# Mutations in a minibinder against a DUF4136 domain-containing protein

The target was a DUF4136 domain-containing protein from Bacteroidota.

Target sequence: MKRKARGVLFILFLALTACQSTPSKKYISIPSLIQEQVADVDSSLYAITKYVFQGTDTLPSDTIYIPREAFKKAAAEFLSILDLSVPSNAKRFTEQNRYDPLLERVILTYTPIKPNEEDWQKQEVMVRPDPATGDKVTTILASKVQHNRDGLLQVELLWLFDRSFQVTQTTQAPGKEPLIITYKVIWNDHSS

Starting binder sequence: MEFDEKESKELYEKFIRALNEKAEELEEADDDDYDEVAEELIELIESFKRFLIIIAFLRRSRA

Modelled complex:
């Protein structure tokens, strides 16, 4: 008696997967891309250097050598980017997909449907298409804004794949001047 | 990604030329074309902004 119900359950299951693939199943997981970068650094012999910049200064106020074991912690803000491959997150964002002929990149841009309800205001992935070697992610940009009792926090994130990343943090307490701190982490400066 | 000094200069000049050409196209656009040309100019400006963000990042690593 229960044998014929299996065919109906398979049809229902296929219908459910089709529904899931329609609304936003194809959004990129930025945290997963960053985890792959962290794994590559962790398995490498790269020396890892962190530079700290105050305000708009062009010379670092501090230079720090990071042991390989601490690289994942140094990348924590990138790993905390909202994962838009999760359907409940994806439905709150829109995707724009376009080719930029001057940069020679496919640009994927994710912005919130309701900006006032989200910390993450922009997530952007740049991809170099290459028929011979496959598409390569080259760049991630992300922007986060938070309000709390201590004031405004803005975080700007930039990751250049296989090379370096930068975090810029701007904090402004009520009635005070903005404080800007930038740090840059480099593990592969041989760009040529 | 390599935006060495020569490549950066060449690409910068290419962006400036493209922006000037699109701005002239917008000045000459009639009512039928204006919105499309304006949208194309906005997209070109966003592309230039991405280029400048990357170049500013790369230059800072040298100072």
């Amino acid at each position: 008696m229960k044998r014929k119900a299996r065919g109906v359950l398979f049809i229902l299951f296929l219908a459910l997967t089709a529904c899931q693939s329609t609304p936003s199943k194809k959004y990129i997981s930025i945290p997963s891309l960053i985890q792959e970068q962290v794994a590559d650094v962790d398995s490498s012999l790269y020396a890892i250097t962190k530079y700290v910049f105050q305000g708009t200064d062009t010379l670092p106020s501090d230079t720090i050598y990071i042991p390989r074991e601490a690289f994942k912690k140094a990348a924590a803000e990138f790993l905390s980017i909202l994962d838009l491959s999760v359907p409940s997150n994806a439905k709150r964002f829109t995707e724009q997909n376009r080719y930029d002929p001057l940069l020679e990149r496919v640009i994927l841009t994710y912005t919130p449907i309701k900006p006032n309800e989200e910390d993450w205001q922009k997530q952007e992935v740049m991809v170099r298409p290459d028929p011979a070697t496959g598409d390569k992610v080259t760049t991630i940009l992300a922007s986060k804004v938070q309000h709390n009792r201590d004031g405004l926090l803005q975080v700007e994130l930039l990751w250049l794949f296989d090379r370096s990343f930068q975090v810029t943090q701007t904090t402004q307490a009520p009635g005070k001047e903005p404080l800007i701190i930038t740090y840059k982490v480099i593990w592969n400066d041989h760009s040529s | 990604m390599e935006f060495d000094e020569k490549e950066s200069k060449e690409l910068y000049e290419k962006f400036i030329r493209a922006l000037n050409e699109k701005a002239e196209e917008l000045e000459e656009a009639d009512d039928d074309d204006y919105d499309e040309v304006a949208e194309e100019l906005i997209e070109l400006i966003e592309s230039f902004k991405r280029f400048l963000i990357i170049i500013a990042f790369l230059r800072r690593s040298r100072a």

All structures described here, and every gain, loss or neutral effect, were computed rather than measured.

1. L44P/E46D/S47A/F51Y was predicted to be strongly unfavorable for binding the target. All four positions lay in the binder's second helix. In the starting design, S47 hydrogen-bonded to target D100 and F51 rested against target L103, while L44 and E46 only grazed target L102 and K122. The variant could not be placed reliably on the target, so its contacts were unknown. Proline tends to break a helix, and alanine has no hydroxyl to offer D100. Either could have contributed, but the mutations were not separated. The starting design remained the parent sequence.

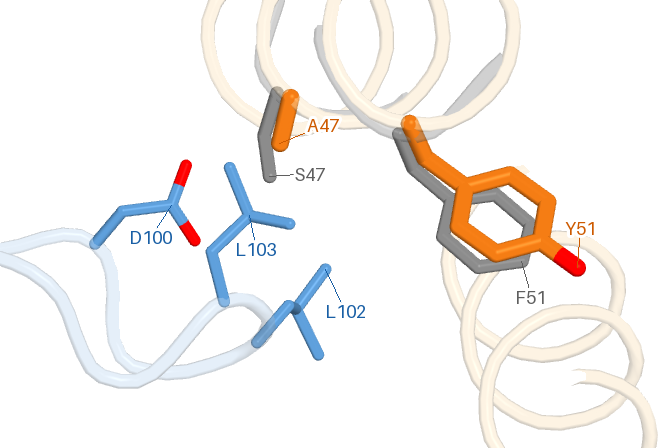
Close-up of S47A and F51Y near target D100, L102 and L103, with old side chains in gray, new ones in orange and target residues in blue. Dashes in these pictures mark polar contacts in a single prediction; only those that persist from model to model count as bonds in the text.

2. In the I53L variant, the predicted interaction with the target was essentially preserved. Isoleucine at this second-helix position brushed target L141, and leucine instead brushed target L158. The neighboring binder residue I54 gained a contact with target L160. Exchanging similar hydrophobic side chains at the edge of a nonpolar patch apparently mattered little, and the mutation was not kept.

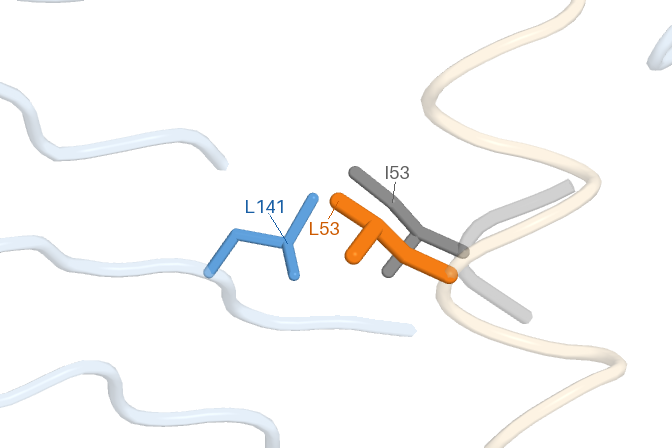
Close-up of I53L with target L141.

3. In silico, F51W/R60M/S61H/A63K lowered affinity for the target. Tryptophan at 51 still lay against target L103, but binder R50 lost its own contact with that leucine. In the binder's C-terminal loop, R60 had leaned on target F53 and hydrogen-bonded to the backbone of target D57. Methionine kept the nonpolar contact but could not donate that bond. H61 retained the serine's hydrogen bond to target K184 and also reached target I186, while K63 lost the alanine's faint contacts. The missing arginine bond and crowding by tryptophan were both plausible causes. The parent sequence was unchanged.

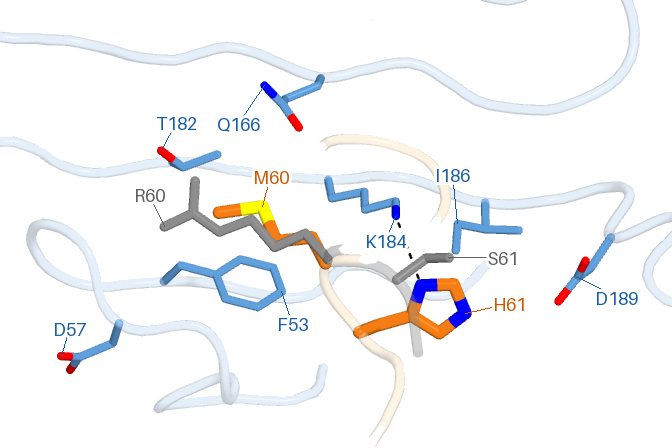
Close-up of R60M and S61H with target residues including F53, D57, K184 and I186.

4. The binder bearing E2D/F57M was predicted to engage the target about as tightly as the parent sequence did. Near the binder's N-terminus, D2 formed salt bridges with target R105 and R128, where E2 had made no lasting contact. Late in the second helix, methionine covered the same target strand residues as F57 had: L158, L160, S164, F165, Q166 and K184. However, the backbone hydrogen bond to K184 disappeared. The site seemed not to require an aromatic ring, although a gain at one position might have masked a loss at the other. Neither mutation was kept.

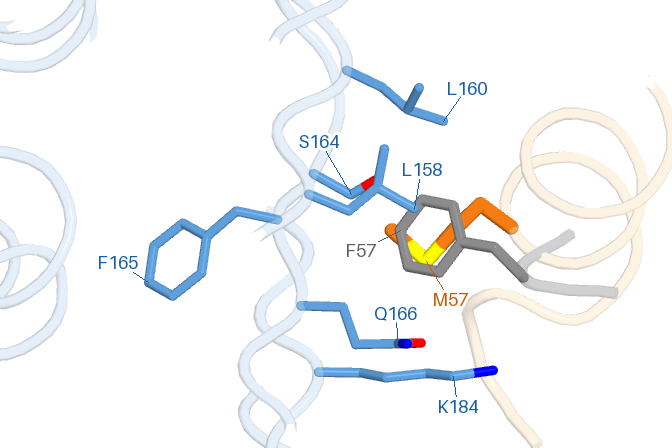
Close-up of F57M with target L158, L160, S164, F165, Q166 and K184.

5. S61G was predicted to be favorable for binding the target. The serine, in the C-terminal loop, had touched and hydrogen-bonded to target K184. Glycine gave up those contacts and formed a backbone-to-backbone hydrogen bond with target T58. Binder R60 also gained a hydrogen bond to the backbone of target G55, and a backbone hydrogen bond to K184. Glycine can adopt conformations that other residues find costly, which probably let the binder's tail settle against the target loop. As the only mutation, it could be credited with the gain, and this variant became the parent sequence.

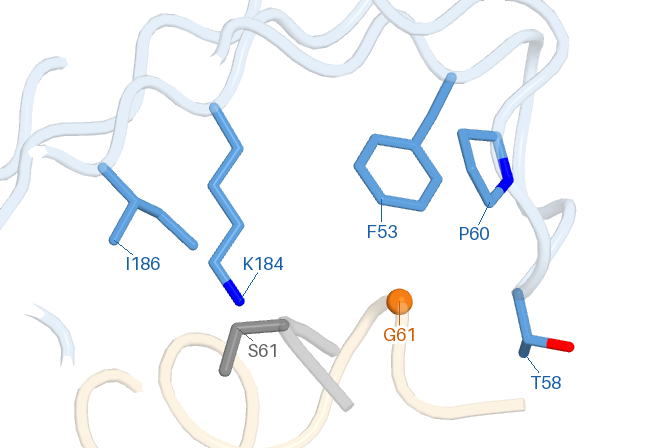
Close-up of S61G with target F53, T58, P60, K184 and I186.

6. In the L11A/E39Y/F57L/A63I variant, the modelled interaction with the target was greatly weakened. Shortening L11, in the first helix, removed its hydrophobic contact with target L102. Position 39 stayed clear of the target, and L57 kept most of the phenylalanine's contacts, losing target S164. I63 found target Y51, but the tail lost the bonds from binder R60 to the backbone of target G55 and D57, and from binder G61 to target T58. The loosened tail and the lost contact with L102 could each have been costly. The variant was set aside.

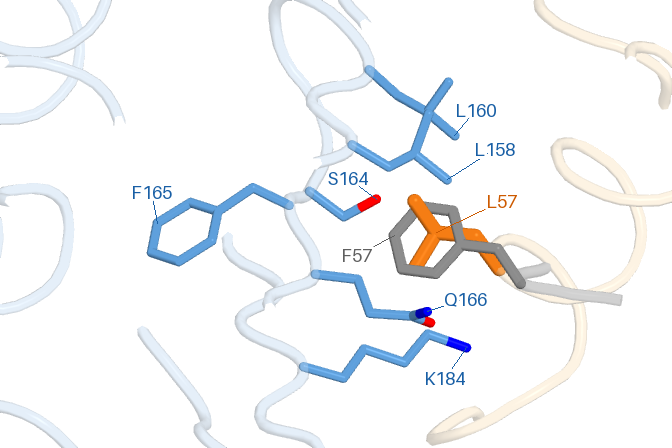
Close-up of F57L with target L158, L160, S164, F165, Q166 and K184.

7. In silico, E2M/D35S/S47Q/I54D sharply lowered affinity for the target. No dependable complex emerged, so only the former contacts could be read. In the current parent sequence, E2 paired with target R105 and R128, S47 bonded to target D100, and I54 lay against target M126 and L160. D35 made no persistent contact. Aspartate at 54 would put a charge against nonpolar side chains, with little to compensate for the water it shed. That was a likely cause, though removing the charge at 2 and lengthening the side chain at 47 could also have hurt. Nothing was carried forward.

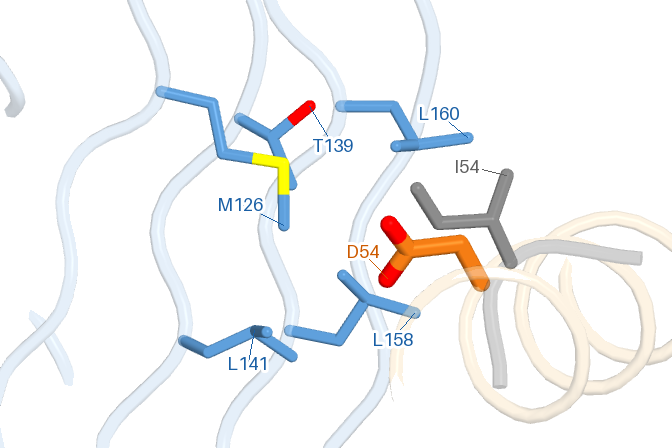
Close-up of I54D, with the variant laid onto the parent sequence's pose, near target M126, T139, L141, L158 and L160.

8. The binder bearing F15Y/A56D/F57I/R59F was predicted to engage the target more tightly than the parent sequence did. A56 had made no stable contact, whereas aspartate there hydrogen-bonded to target Q166, whose amide is a good donor for a carboxylate. I57 kept all of the phenylalanine's partners, including the backbone bond to target K184. In the first helix, Y15 held on to target L102 but no longer reached L103, and position 59 remained off the interface. Elsewhere, binder R50 gained a salt bridge with target D100, and binder I53 settled against target L158. The new polar contacts offered a reasonable explanation, but no single mutation could be credited. All four entered the parent sequence.

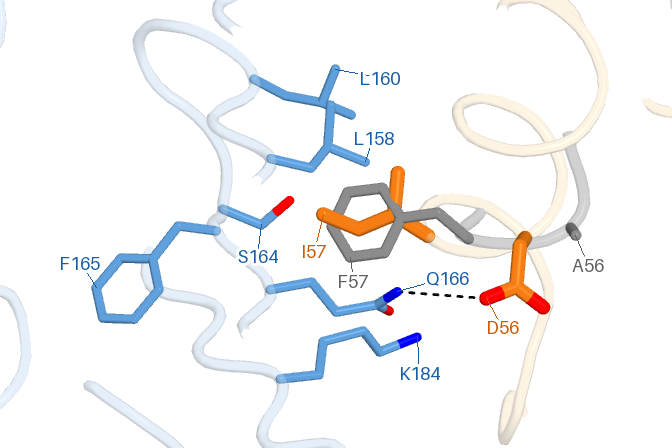
Close-up of F57I and A56D with target L158, L160, S164, F165, Q166 and K184.

9. F3W/L44M/S47Y/L58T was computed to be highly unfavorable for binding the target. The variant had no trustworthy bound structure. Beforehand, F3 and L44 had only skimmed target L103 and L102, while S47 bonded to target D100 and L58 rested against target L160 and R163. Tyrosine was probably too large for the serine's place, and threonine would offer less nonpolar surface than leucine. Alanine, glutamine and tyrosine at 47 had now each accompanied a large predicted loss. This suggested a need for a small hydrogen-bond donor, though none was tested alone. The parent sequence stood.

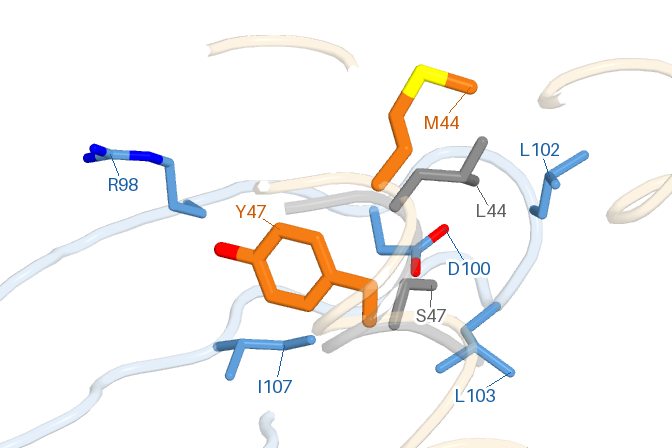
Close-up of S47Y and L44M with target R98, D100, L102, L103 and I107.

10. In the E2N/F51D variant, the predicted interaction with the target was severely weakened. Its position on the target was too uncertain to assign contacts. E2 had formed a salt bridge with target R105 and lain against target R163, and asparagine removed its charge. F51 had covered target L103, and aspartate replaced that nonpolar ring with a short, charged group poorly suited to a leucine. Chemistry made F51D the stronger suspect, but this variant alone could not settle the matter. It was not kept.

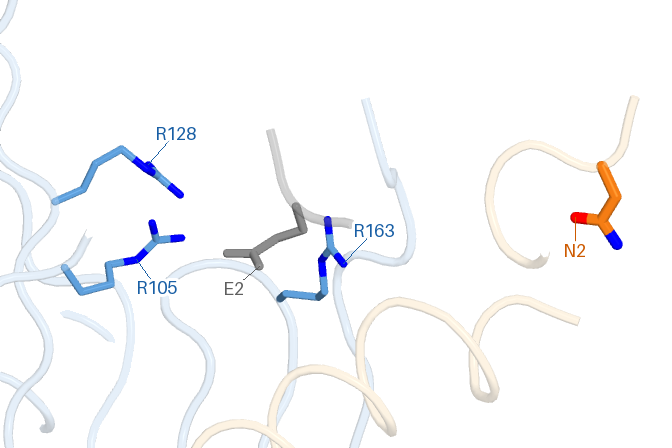
Close-up of E2N, with the variant laid onto the parent sequence's pose, near target R105, R128 and R163.

11. In silico, E10A left affinity for the target about the same. Neither glutamate nor alanine at this first-helix position made a sustained contact with the target. Both suit a helix, so a neutral result was consistent with a position outside the interface. The parent sequence retained E10.

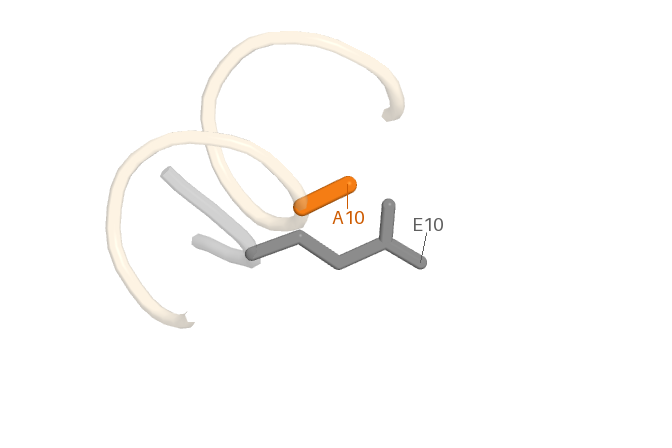
Close-up of E10A, with no target residue near enough to be drawn.

12. The binder bearing E2N/I53L was expected to engage the target more tightly than the parent sequence did. N2 traded the glutamate's salt bridge with target R105 for a hydrogen bond to target R163, and binder M1 came to rest against R105. L53 touched target L141 and L158 more lightly than isoleucine had, and binder R50 lost its close packing with target E124. The contacts did not clearly explain the gain. I53L had been neutral in variant 2, which hinted at a role for the rearranged N-terminus, but that test used an earlier parent sequence. The tolerance of E2N here also pointed to F51D as the main problem in variant 10. Both E2N and I53L were carried forward.

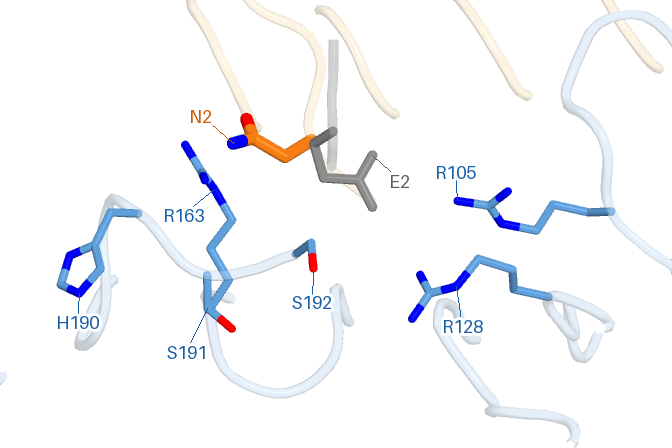
Close-up of E2N with target residues including R105, R128 and R163.

13. E21A/A63Q had no appreciable predicted effect on binding the target. Position 21 lay in the first helix and position 63 ended the chain, and neither held a contact with the target before or after mutation. With no interaction made or broken at either site, little change was unsurprising. The parent sequence stayed as it was.

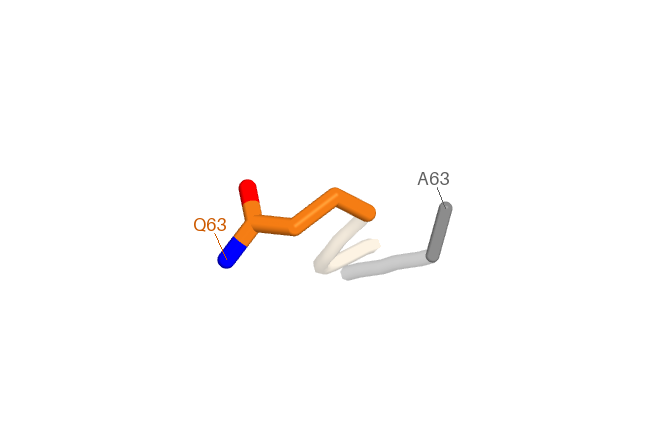
Close-up of A63Q, with no target residue near enough to be drawn.

14. In the N2A/L11I/E43S/L58M variant, the computed interaction with the target was much weakened. Alanine at 2 lost the hydrogen bond to target R163, and serine at 43 lost the salt bridge with target R98. I11 and M58 remained hydrophobic, but only grazed target L102 and L160, respectively, where the leucines had sat firmly. Other links also disappeared: binder E46 to target K122, binder R50 to target D100, and binder D56 to target Q166. A new contact between binder I54 and target L160 evidently did not compensate. The losses were too widespread to assign to one mutation, and the variant was dropped.

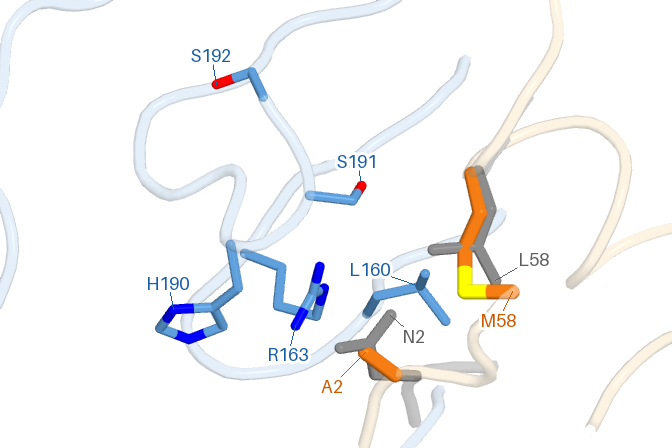
Close-up of L58M and N2A with target residues including L160 and R163.

15. In silico, D4T did not noticeably alter affinity for the target. Although it shared the N-terminal loop with binder M1 and N2, position 4 made no consistent target contact as either aspartate or threonine. Its negative charge appeared dispensable, and the mutation was not kept.

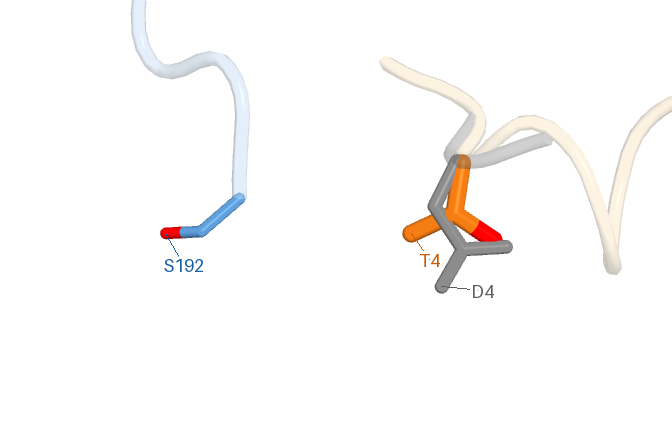
Close-up of D4T with target S192.

The best design overall was variant 12, which carried E2N/F15Y/I53L/A56D/F57I/R59F/S61G relative to the start. Its predicted binding was far better than that of the starting design, and its interface was modelled with confidence.

Final binder sequence: MNFDEKESKELYEKYIRALNEKAEELEEADDDDYDEVAEELIELIESFKRFLLIIDILFRGRA

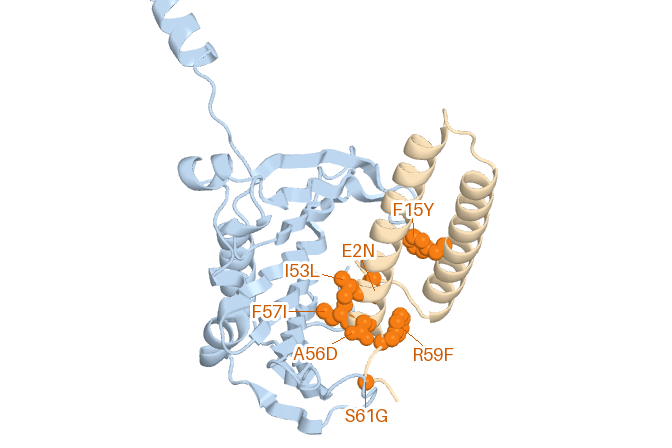
The whole final complex, with the target in pale blue, the binder in pale orange and the side chains that differ from the start as orange spheres.

Taken together, the predictions favored a binder whose second helix laid nonpolar side chains across the target's strands and an adjoining loop. Binder F51 covered target L103, I54 met target M126, and I57 and L58 occupied the surface around target L160. Position 57 appeared to accept phenylalanine, methionine or isoleucine. From the first helix, L11 and an aromatic residue at 15 covered target L102.

Around this core, the favored design matched the target's polar groups. Binder S47 hydrogen-bonded to target D100, and binder R50 paired with target D100 and E124. Binder E43 and E46 met target R98 and K122, while binder N2 and D56 bonded to target R163 and Q166. In the tail, glycine at 61 was the one gain traced to a single mutation. It bonded to the backbone of target T58, beside binder R60, which held the backbone of target G55 and D57, and binder R62, which paired with target D189.

The predictions argued against acidic residues at binder positions 51 and 54, proline within the second helix, and replacement of L11, E43, S47, L58 or R60. These warnings came from variants with several mutations, so each remained an inference. Changes at binder positions 4, 10 and 21, away from the contacts, made little predicted difference.